The target is a DUF1488 domain-containing protein from Sodalis: MNQAIHFPDLEQWDAERQSVCFPALVGGMRAECQVSAGWLYSRFSSAAAESHPLALFRQHRLDVEDAMESLIAQGMDIDGRYCLS

The starting antibody Fv, numbered sequentially along each chain, was: VH: EVQLLESGGGLVQPGGSLRLSCAASGFNFITLISSWVRQAPGKGLEWVSSIIEVLGSTYYADSVKGRFTISRDNSKNTLYLQMNSLRAEDTAVYYCARRILDFGLKGLITVVWGQGTTVTVSS VL: QAVLTQPASLSASPGASASLTCTLRSGINVGGKRIYWYQQKPGSPPQYLLRYASDSKKQQGSGVPSRFSGSKDASANAGILLISGLQSEDEADYYCMIERSGGLVFGGGTKLTVL

Folding the sequences together gives this model.
Amino acid sequence: MNQAIHFPDLEQWDAERQSVCFPALVGGMRAECQVSAGWLYSRFSSAAAESHPLALFRQHRLDVEDAMESLIAQGMDIDGRYCLS
Amino acid sequence: EVQLLESGGGLVQPGGSLRLSCAASGFNFITLISSWVRQAPGKGLEWVSSIIEVLGSTYYADSVKGRFTISRDNSKNTLYLQMNSLRAEDTAVYYCARRILDFGLKGLITVVWGQGTTVTVSS
Amino acid sequence: QAVLTQPASLSASPGASASLTCTLRSGINVGGKRIYWYQQKPGSPPQYLLRYASDSKKQQGSGVPSRFSGSKDASANAGILLISGLQSEDEADYYCMIERSGGLVFGGGTKLTVL
Repeated sequence: MNQAIHFPDLEQWDAERQSVCFPALVGGMRAECQVSAGWLYSRFSSAAAESHPLALFRQHRLDVEDAMESLIAQGMDIDGRYCLS
Repeated sequence: EVQLLESGGGLVQPGGSLRLSCAASGFNFITLISSWVRQAPGKGLEWVSSIIEVLGSTYYADSVKGRFTISRDNSKNTLYLQMNSLRAEDTAVYYCARRILDFGLKGLITVVWGQGTTVTVSS
Repeated sequence: QAVLTQPASLSASPGASASLTCTLRSGINVGGKRIYWYQQKPGSPPQYLLRYASDSKKQQGSGVPSRFSGSKDASANAGILLISGLQSEDEADYYCMIERSGGLVFGGGTKLTVL
């Protein structure tokens, strides 16, 4: 796989979007990424878990980045933002 | 081959100022993140500041916030560190380090370090 | 509390292996971090060795011998640099590093002596 994508540790919780938002550097170009709380809980949490979405993201960041790299490779943005939801 | 060369170090009194430069040379690369890292005599590496190139965002260690400013001049492929209100504990060798995308290495992200420039803060 | 903890020194014989650990502070999970490793010899700047996040997300620095490798020990919350087939030129200081909050955090370094 092309290793030209870097994800800086600049994640932030966006309460309005109910999502973790973070940038990616794709071949040196900025890309905007987000992953919803729902997506995170469906993959990484049970009904008994009470982790904040940001904490869950930080614990599973590498798996989220893998999914995001797939979206980026396929050009599947919505108005310049790559979303897992 | 990408090479980094720092300059601008020297001897300065406490409260003084210095401006460090780091010139990058080489072909076929893109800088992703530029950083200043310092090393006090006999001590380990300490991160000072970073700039994420395409975002333009800057980050500083708590020990230097408000006193140091990182910047760059992309037309000269040069990174700067403006150091004000210098203290004895700022005495160190200052390295620039860059995370780059090196197209000569099939788009490999790698880290390049400069040779360092020495800053001594002494009265 | 240090964010990254490395033992101050380690000794090993030529031809043997050395396992250098980089332990993350409680509250920071190694599973979500890319661990960078650097070698520094006296009088010289640091040099990039490799980074390791997982077996599928790792990268060896240009010209770095394959006897240098990275791994993680999740139970110890640590990154590991393994140097096999130790040679005298491997005697150096070794630093781990992670990205955090837009900045970088270095471990205190391990001085490796090859006896």

Every structure and binding verdict here comes from computation rather than experiment.

## Trial 1: light E99R

In the light E99R variant, predicted recognition of the target was far poorer than in the starting design, which remained the template. In CDR-L3, E99 had hydrogen-bonded to target H6 while lying against the like-charged target D9. Arginine might seem a better neighbor for that aspartate, but the variant could not be placed reliably. Lost histidine bonding or excess bulk probably outweighed any charge benefit.

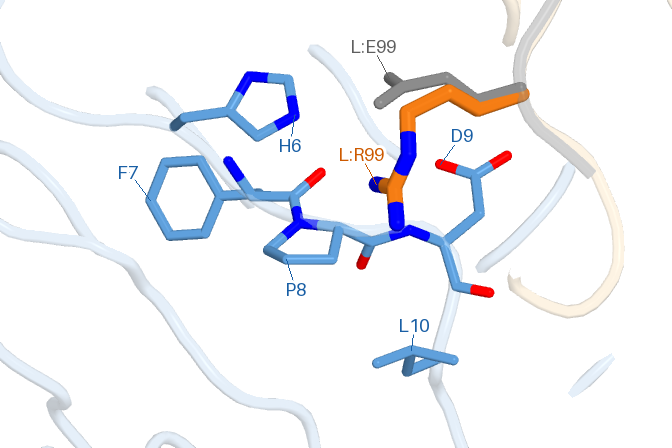
Light E99R is overlaid on the template's pose near target H6 and D9, with the old side chain gray, the new one orange and target residues blue. Only one of the repeated predictions is pictured each time, with dashes for its possible hydrogen bonds; the description keeps to bonds found in a majority of the models.

## Trial 2: heavy I30T

The heavy I30T variant's predicted affinity was maintained, and the template was kept. In CDR-H1, isoleucine had grazed target G27 and G28, while threonine grazed only G28, suggesting little was at stake here. Elsewhere, light K57 gained a salt bridge to target E65.

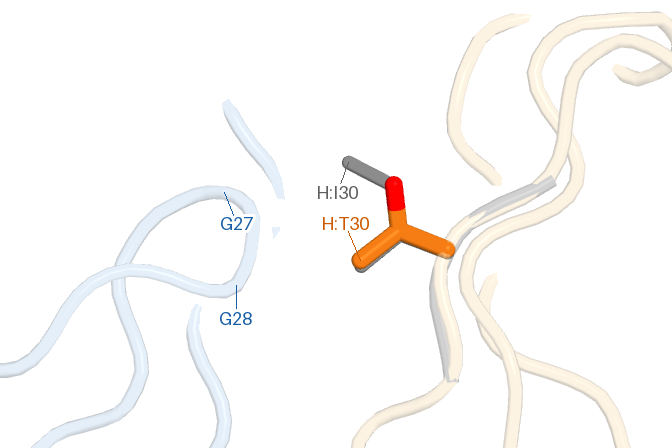
Heavy I30T is shown beside target G27 and G28.

## Trial 3: light K33N

Modelled binding deteriorated after light K33N. This CDR-L1 lysine had formed a salt bridge with target D9, although it sat near the positive target R61. Asparagine merely brushed target L62, and light A53 lost its packing there. The bridge was apparently worth more than relief from the repulsion.

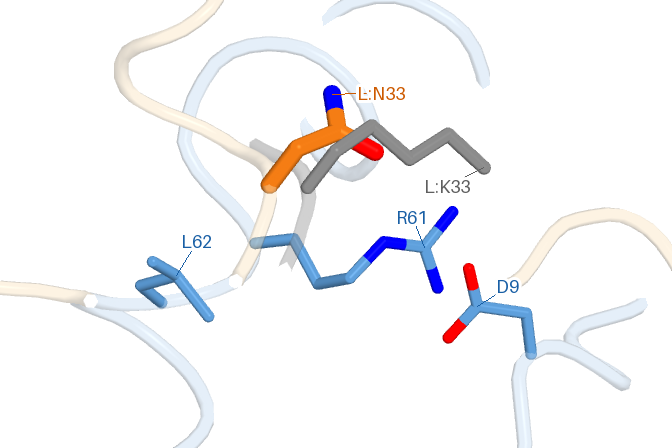
Light K33N is shown with target D9, R61 and L62.

## Trial 4: light K57A

With light K57A introduced, the computed verdict was severe impairment. The CDR-L2 lysine had bridged target D66 and E69 on an acidic stretch of helix. Alanine can make neither salt bridge, which probably explains why no dependable binding mode emerged.

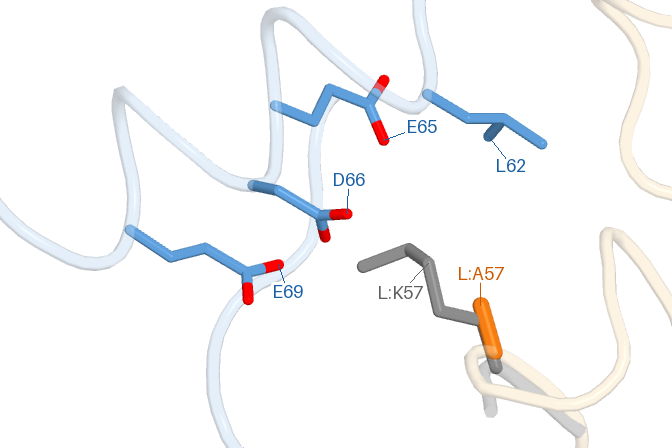
Light K57A is overlaid on the template's pose near target L62, E65, D66 and E69.

## Trial 5: heavy L55V

In the heavy L55V variant, predicted recognition was far poorer than in the template. The CDR-H2 leucine had rested against target P23 and R30, and with valine the complex became uncertain. A shorter side chain that branches near the backbone may not reach across that surface.

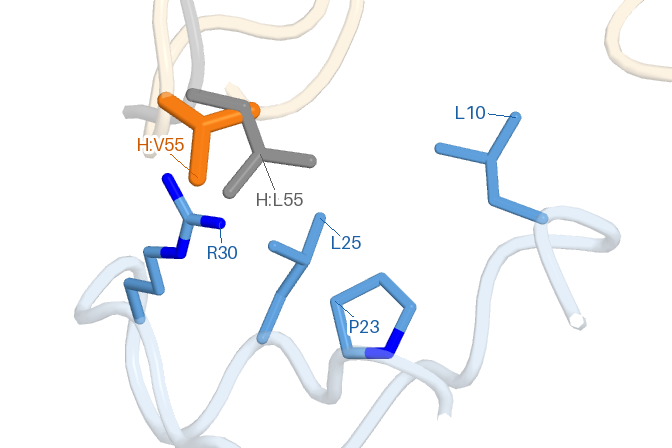
Heavy L55V is overlaid on the template's pose near target P23 and R30.

## Trial 6: heavy Y59N and I109L

Expected affinity decreased sharply with heavy Y59N and I109L. Y59 in CDR-H2 had covered target L10, and I109 in CDR-H3 had packed against target A4. The variant had no convincing placement, and either the lost ring or the altered branching could have been responsible.

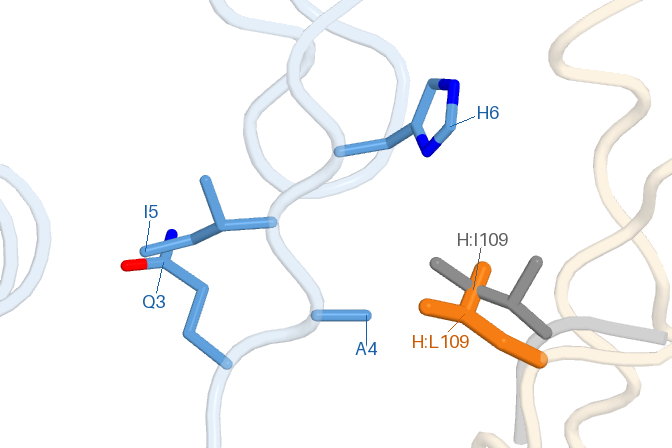
Heavy I109L is shown with target Q3, A4, I5 and H6.

## Trial 7: heavy G107Q and light G32L

After heavy G107Q and light G32L, modelled binding deteriorated greatly. Heavy G107 in CDR-H3 had skimmed target Q3 and A4, and light G32 in CDR-L1 had skimmed target R58, Q59, R61 and L62. No reliable complex emerged. Crowding or lost backbone freedom at either glycine could account for that.

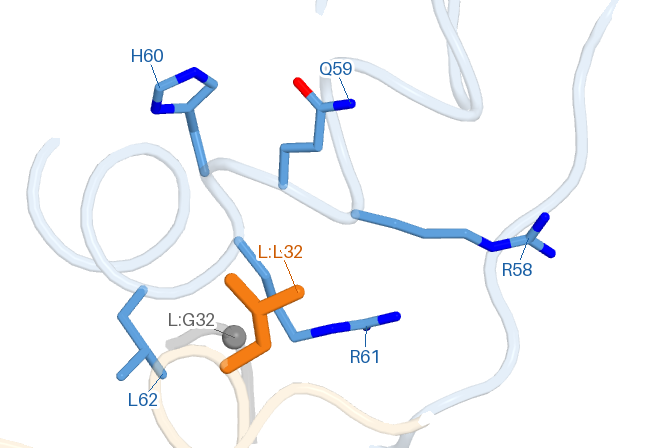
Light G32L is shown against target R58 through L62.

## Trial 8: heavy Y59I

For heavy Y59I, the predicted verdict was severe impairment. The tyrosine had packed against target L10, whereas the isoleucine variant could not be positioned with confidence. Hydrophobicity alone seemed insufficient, so the ring's reach or flat face probably mattered.

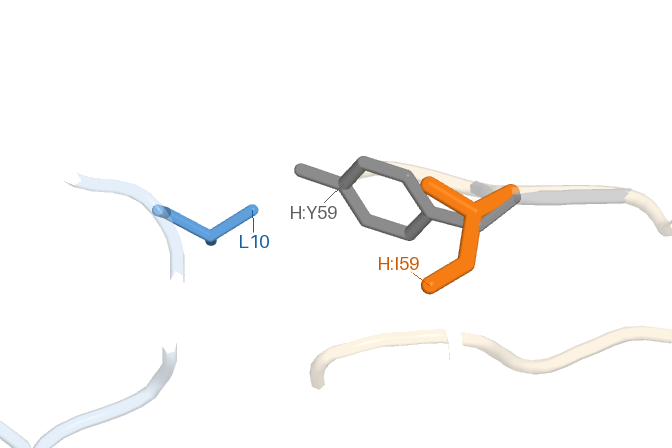
Heavy Y59I is overlaid on the template's pose beside target L10.

## Trial 9: light G32A

In the light G32A variant, predicted recognition was greatly improved, and it became the template. Where glycine had only skimmed the helix, alanine packed against target Q59, and light N29 gained a hydrogen bond to that residue's backbone. Light E99 lost its unfavorable closeness to target D9, though light A53 stopped packing against target L62. A methyl group plausibly filled a small gap and steadied CDR-L1.

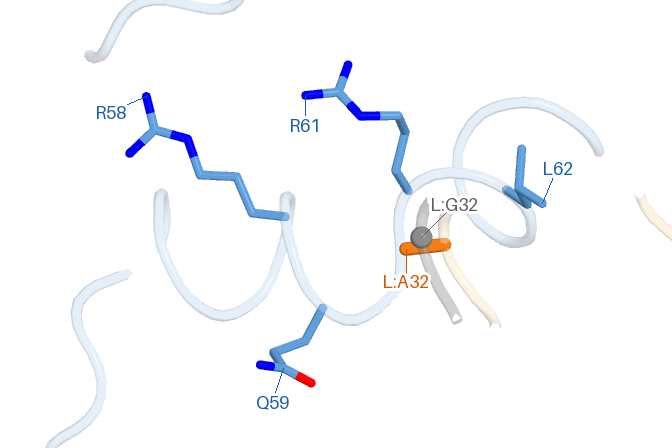
Light G32A is shown with target R58, Q59, R61 and L62.

## Trial 10: light Y36T

The light Y36T variant's computed affinity decreased. The CDR-L1 tyrosine had only brushed target H6, and threonine made no lasting contact. Despite some new packing elsewhere, light N29 and R34 lost their hydrogen bonds to the backbone of target Q59 and F7, and light E99 again approached target D9. The ring may have been supporting its neighbors.

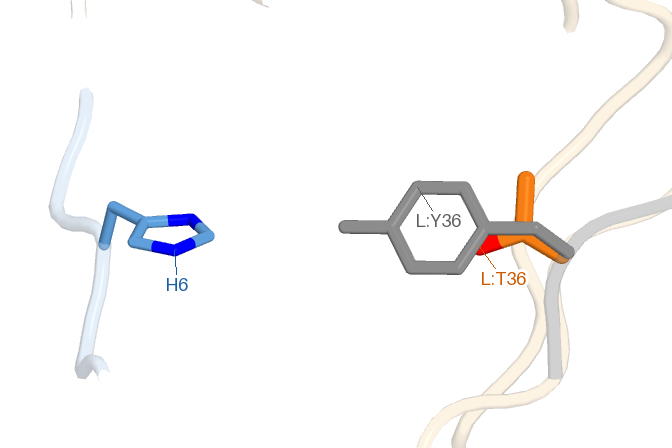
Light Y36T is shown beside target H6.

## Trial 11: heavy L32N and R99S

Predicted binding remained comparable after heavy L32N and R99S, and neither was kept. In CDR-H1, asparagine packed against target L25, which leucine had only grazed. In CDR-H3, serine gave up arginine's faint touch on target H6, while heavy I33 gained packing there. These changes may have been minor or may have cancelled out.

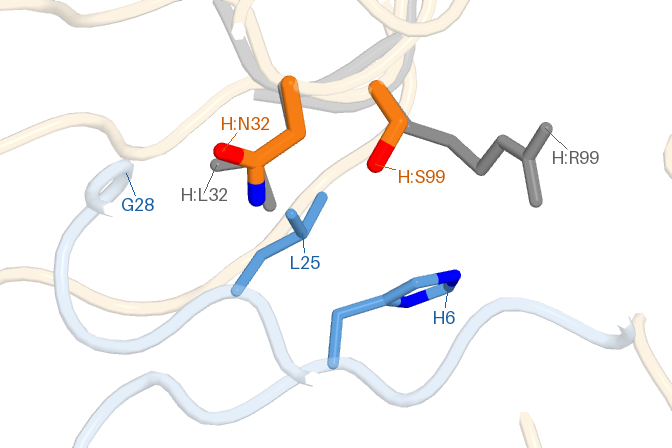
Heavy L32N and R99S are shown with target H6, L25 and G28.

## Trial 12: heavy V54A and R99M

With heavy V54A and R99M introduced, the computed verdict was improvement, and both entered the template. In CDR-H2, alanine preserved valine's packing against target M29 and R30. Methionine settled against target H6, which arginine had scarcely reached, and light S101 gained backbone hydrogen bonding to target D9. An uncharged, flexible side chain may suit the histidine ring, but neither substitution was tested alone.

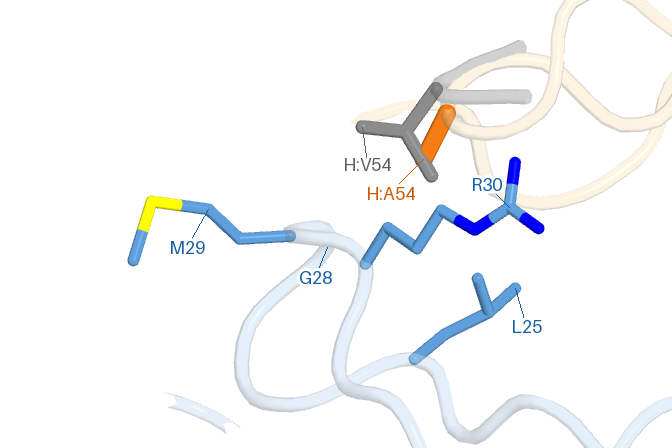
Heavy V54A is shown with target L25, G28, M29 and R30.

## Trial 13: heavy I52L and L101Y

In the variant with heavy I52L and L101Y, predicted recognition was poorer than in the template. In CDR-H2, L52 held target P8 but traded target L25 for L10, and nearby heavy A54 lost target M29 and R30. In CDR-H3, Y101 retained leucine's contacts with target A4 and G27. This hints at a disturbed CDR-H2, without clearing the tyrosine.

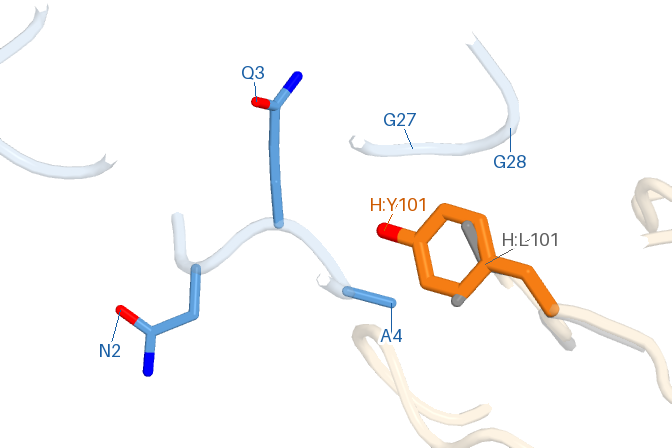
Heavy L101Y is shown with target A4, G27 and their neighbors.

## Trial 14: heavy M99I and L105R

Expected affinity was maintained with heavy M99I and L105R, leaving the template unchanged. Isoleucine lost methionine's packing against target H6, while position 105, also in CDR-H3, made no stable contact either way. Heavy L32 picked up target H6 and L25, perhaps compensating, so the methionine contact did not appear indispensable.

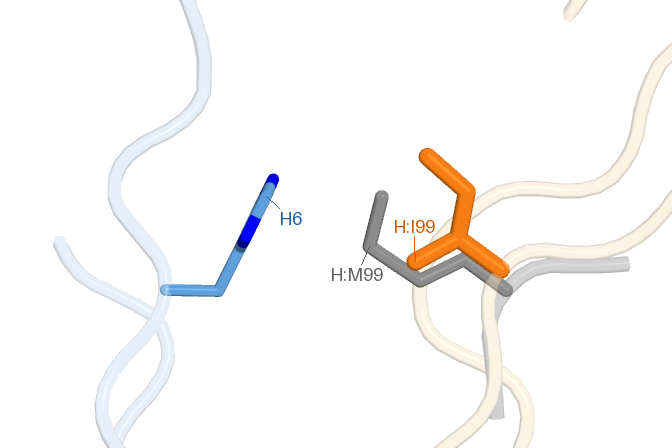
Heavy M99I is shown beside target H6.

## Trial 15: light G31A and Y36F

After light G31A and Y36F, modelled binding remained comparable, and neither was carried forward. Alanine grazed target L62 as glycine had. Phenylalanine lost the slight touch on target H6, and light N29 lost its bond to target Q59. Set beside light Y36T, this suggests that the ring mattered more than its hydroxyl.

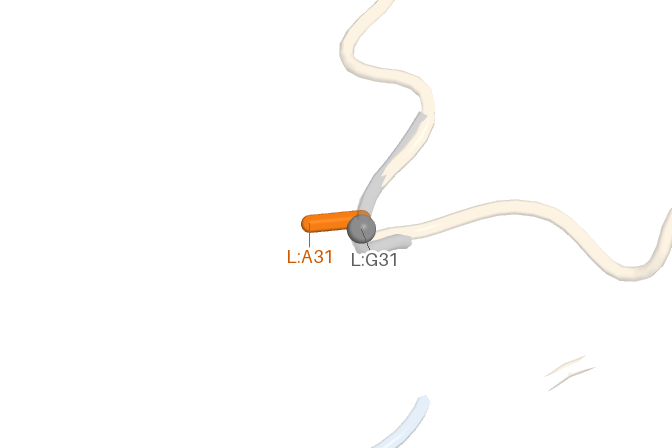
Light G31A is shown with no target residue near enough to draw.

## Trial 16: light A32L

For light A32L, the predicted verdict was severe impairment. Leucine still packed against target Q59, but the hydrogen bonds from light N29 to target Q59 and from light G102 to target D9 disappeared. The site probably had room for a methyl group, while leucine displaced the surrounding loops. That would also fit trial 7.

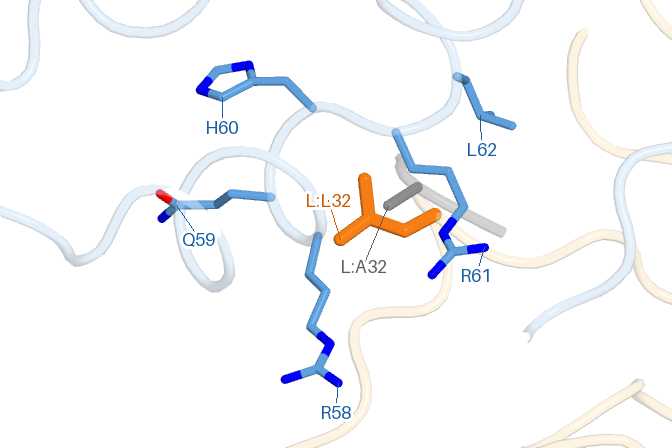
Light A32L is shown against target R58 through L62.

## Trial 17: heavy I30T

With heavy I30T, now on the updated template, predicted recognition was about equal, and the substitution was not kept. Threonine again brushed target G28 and let go of G27, while heavy L32 gained packing against target L25. The position looked peripheral in both backgrounds.

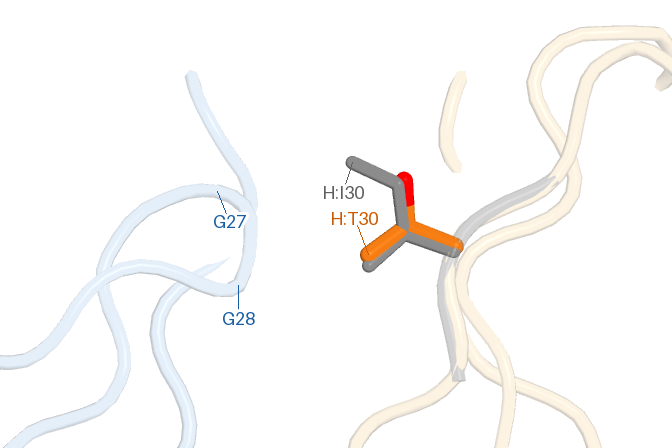
Heavy I30T is shown near target G27 and G28.

## Trial 18: heavy L32F and L55D

Computed affinity decreased with heavy L32F and L55D. Phenylalanine turned faint contacts with target H6 and L25 into packing. Aspartate formed a salt bridge with target R30 but gave up target P23. Heavy L101 also lost target G27, and light S101 lost a hydrogen bond to target D9. The new bridge may not have repaid the lost nonpolar contact, although the bulkier phenylalanine could also have been responsible.

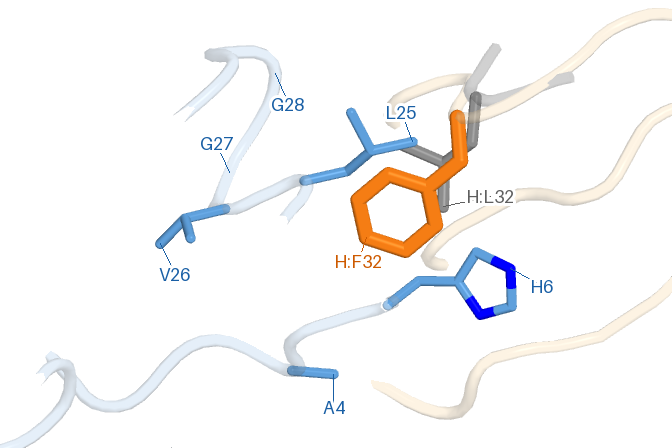
Heavy L32F is shown with target H6, L25, G28 and nearby residues.

## The final design

The best design overall carried light G32A with heavy V54A and R99M, and was predicted to bind far better than the start: VH: EVQLLESGGGLVQPGGSLRLSCAASGFNFITLISSWVRQAPGKGLEWVSSIIEALGSTYYADSVKGRFTISRDNSKNTLYLQMNSLRAEDTAVYYCARMILDFGLKGLITVVWGQGTTVTVSS VL: QAVLTQPASLSASPGASASLTCTLRSGINVGAKRIYWYQQKPGSPPQYLLRYASDSKKQQGSGVPSRFSGSKDASANAGILLISGLQSEDEADYYCMIERSGGLVFGGGTKLTVL

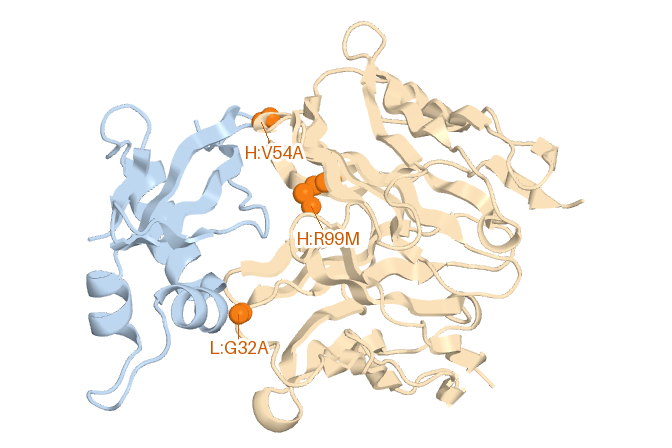
The final complex is shown with the target pale blue, the binder pale orange and the side chains that differ from the start as orange spheres.

On the light chain, the predictions favor positive side chains facing the target's acids: K57 at target D66 and E69, K33 at target D9, and the untested R34 at target E65. They also favor keeping light E99 at target H6 and the CDR-L3 backbone against target D9. Light position 32 did best as alanine, and light position 36 appeared to need an aromatic ring.

On the heavy chain, they favor closely fitted, mostly nonpolar packing, most clearly L55 against target P23 and R30, and Y59 against target L10. Heavy I52, L101 and I109 also carried contacts, and A54 with M99 helped, but all of these were varied only in pairs.

The predictions argue against removing the light-chain salt bridges, putting arginine at light 99 or leucine at light 32, and shrinking heavy L55 or Y59. Added contacts did not ensure a better design when established ones were lost along the way.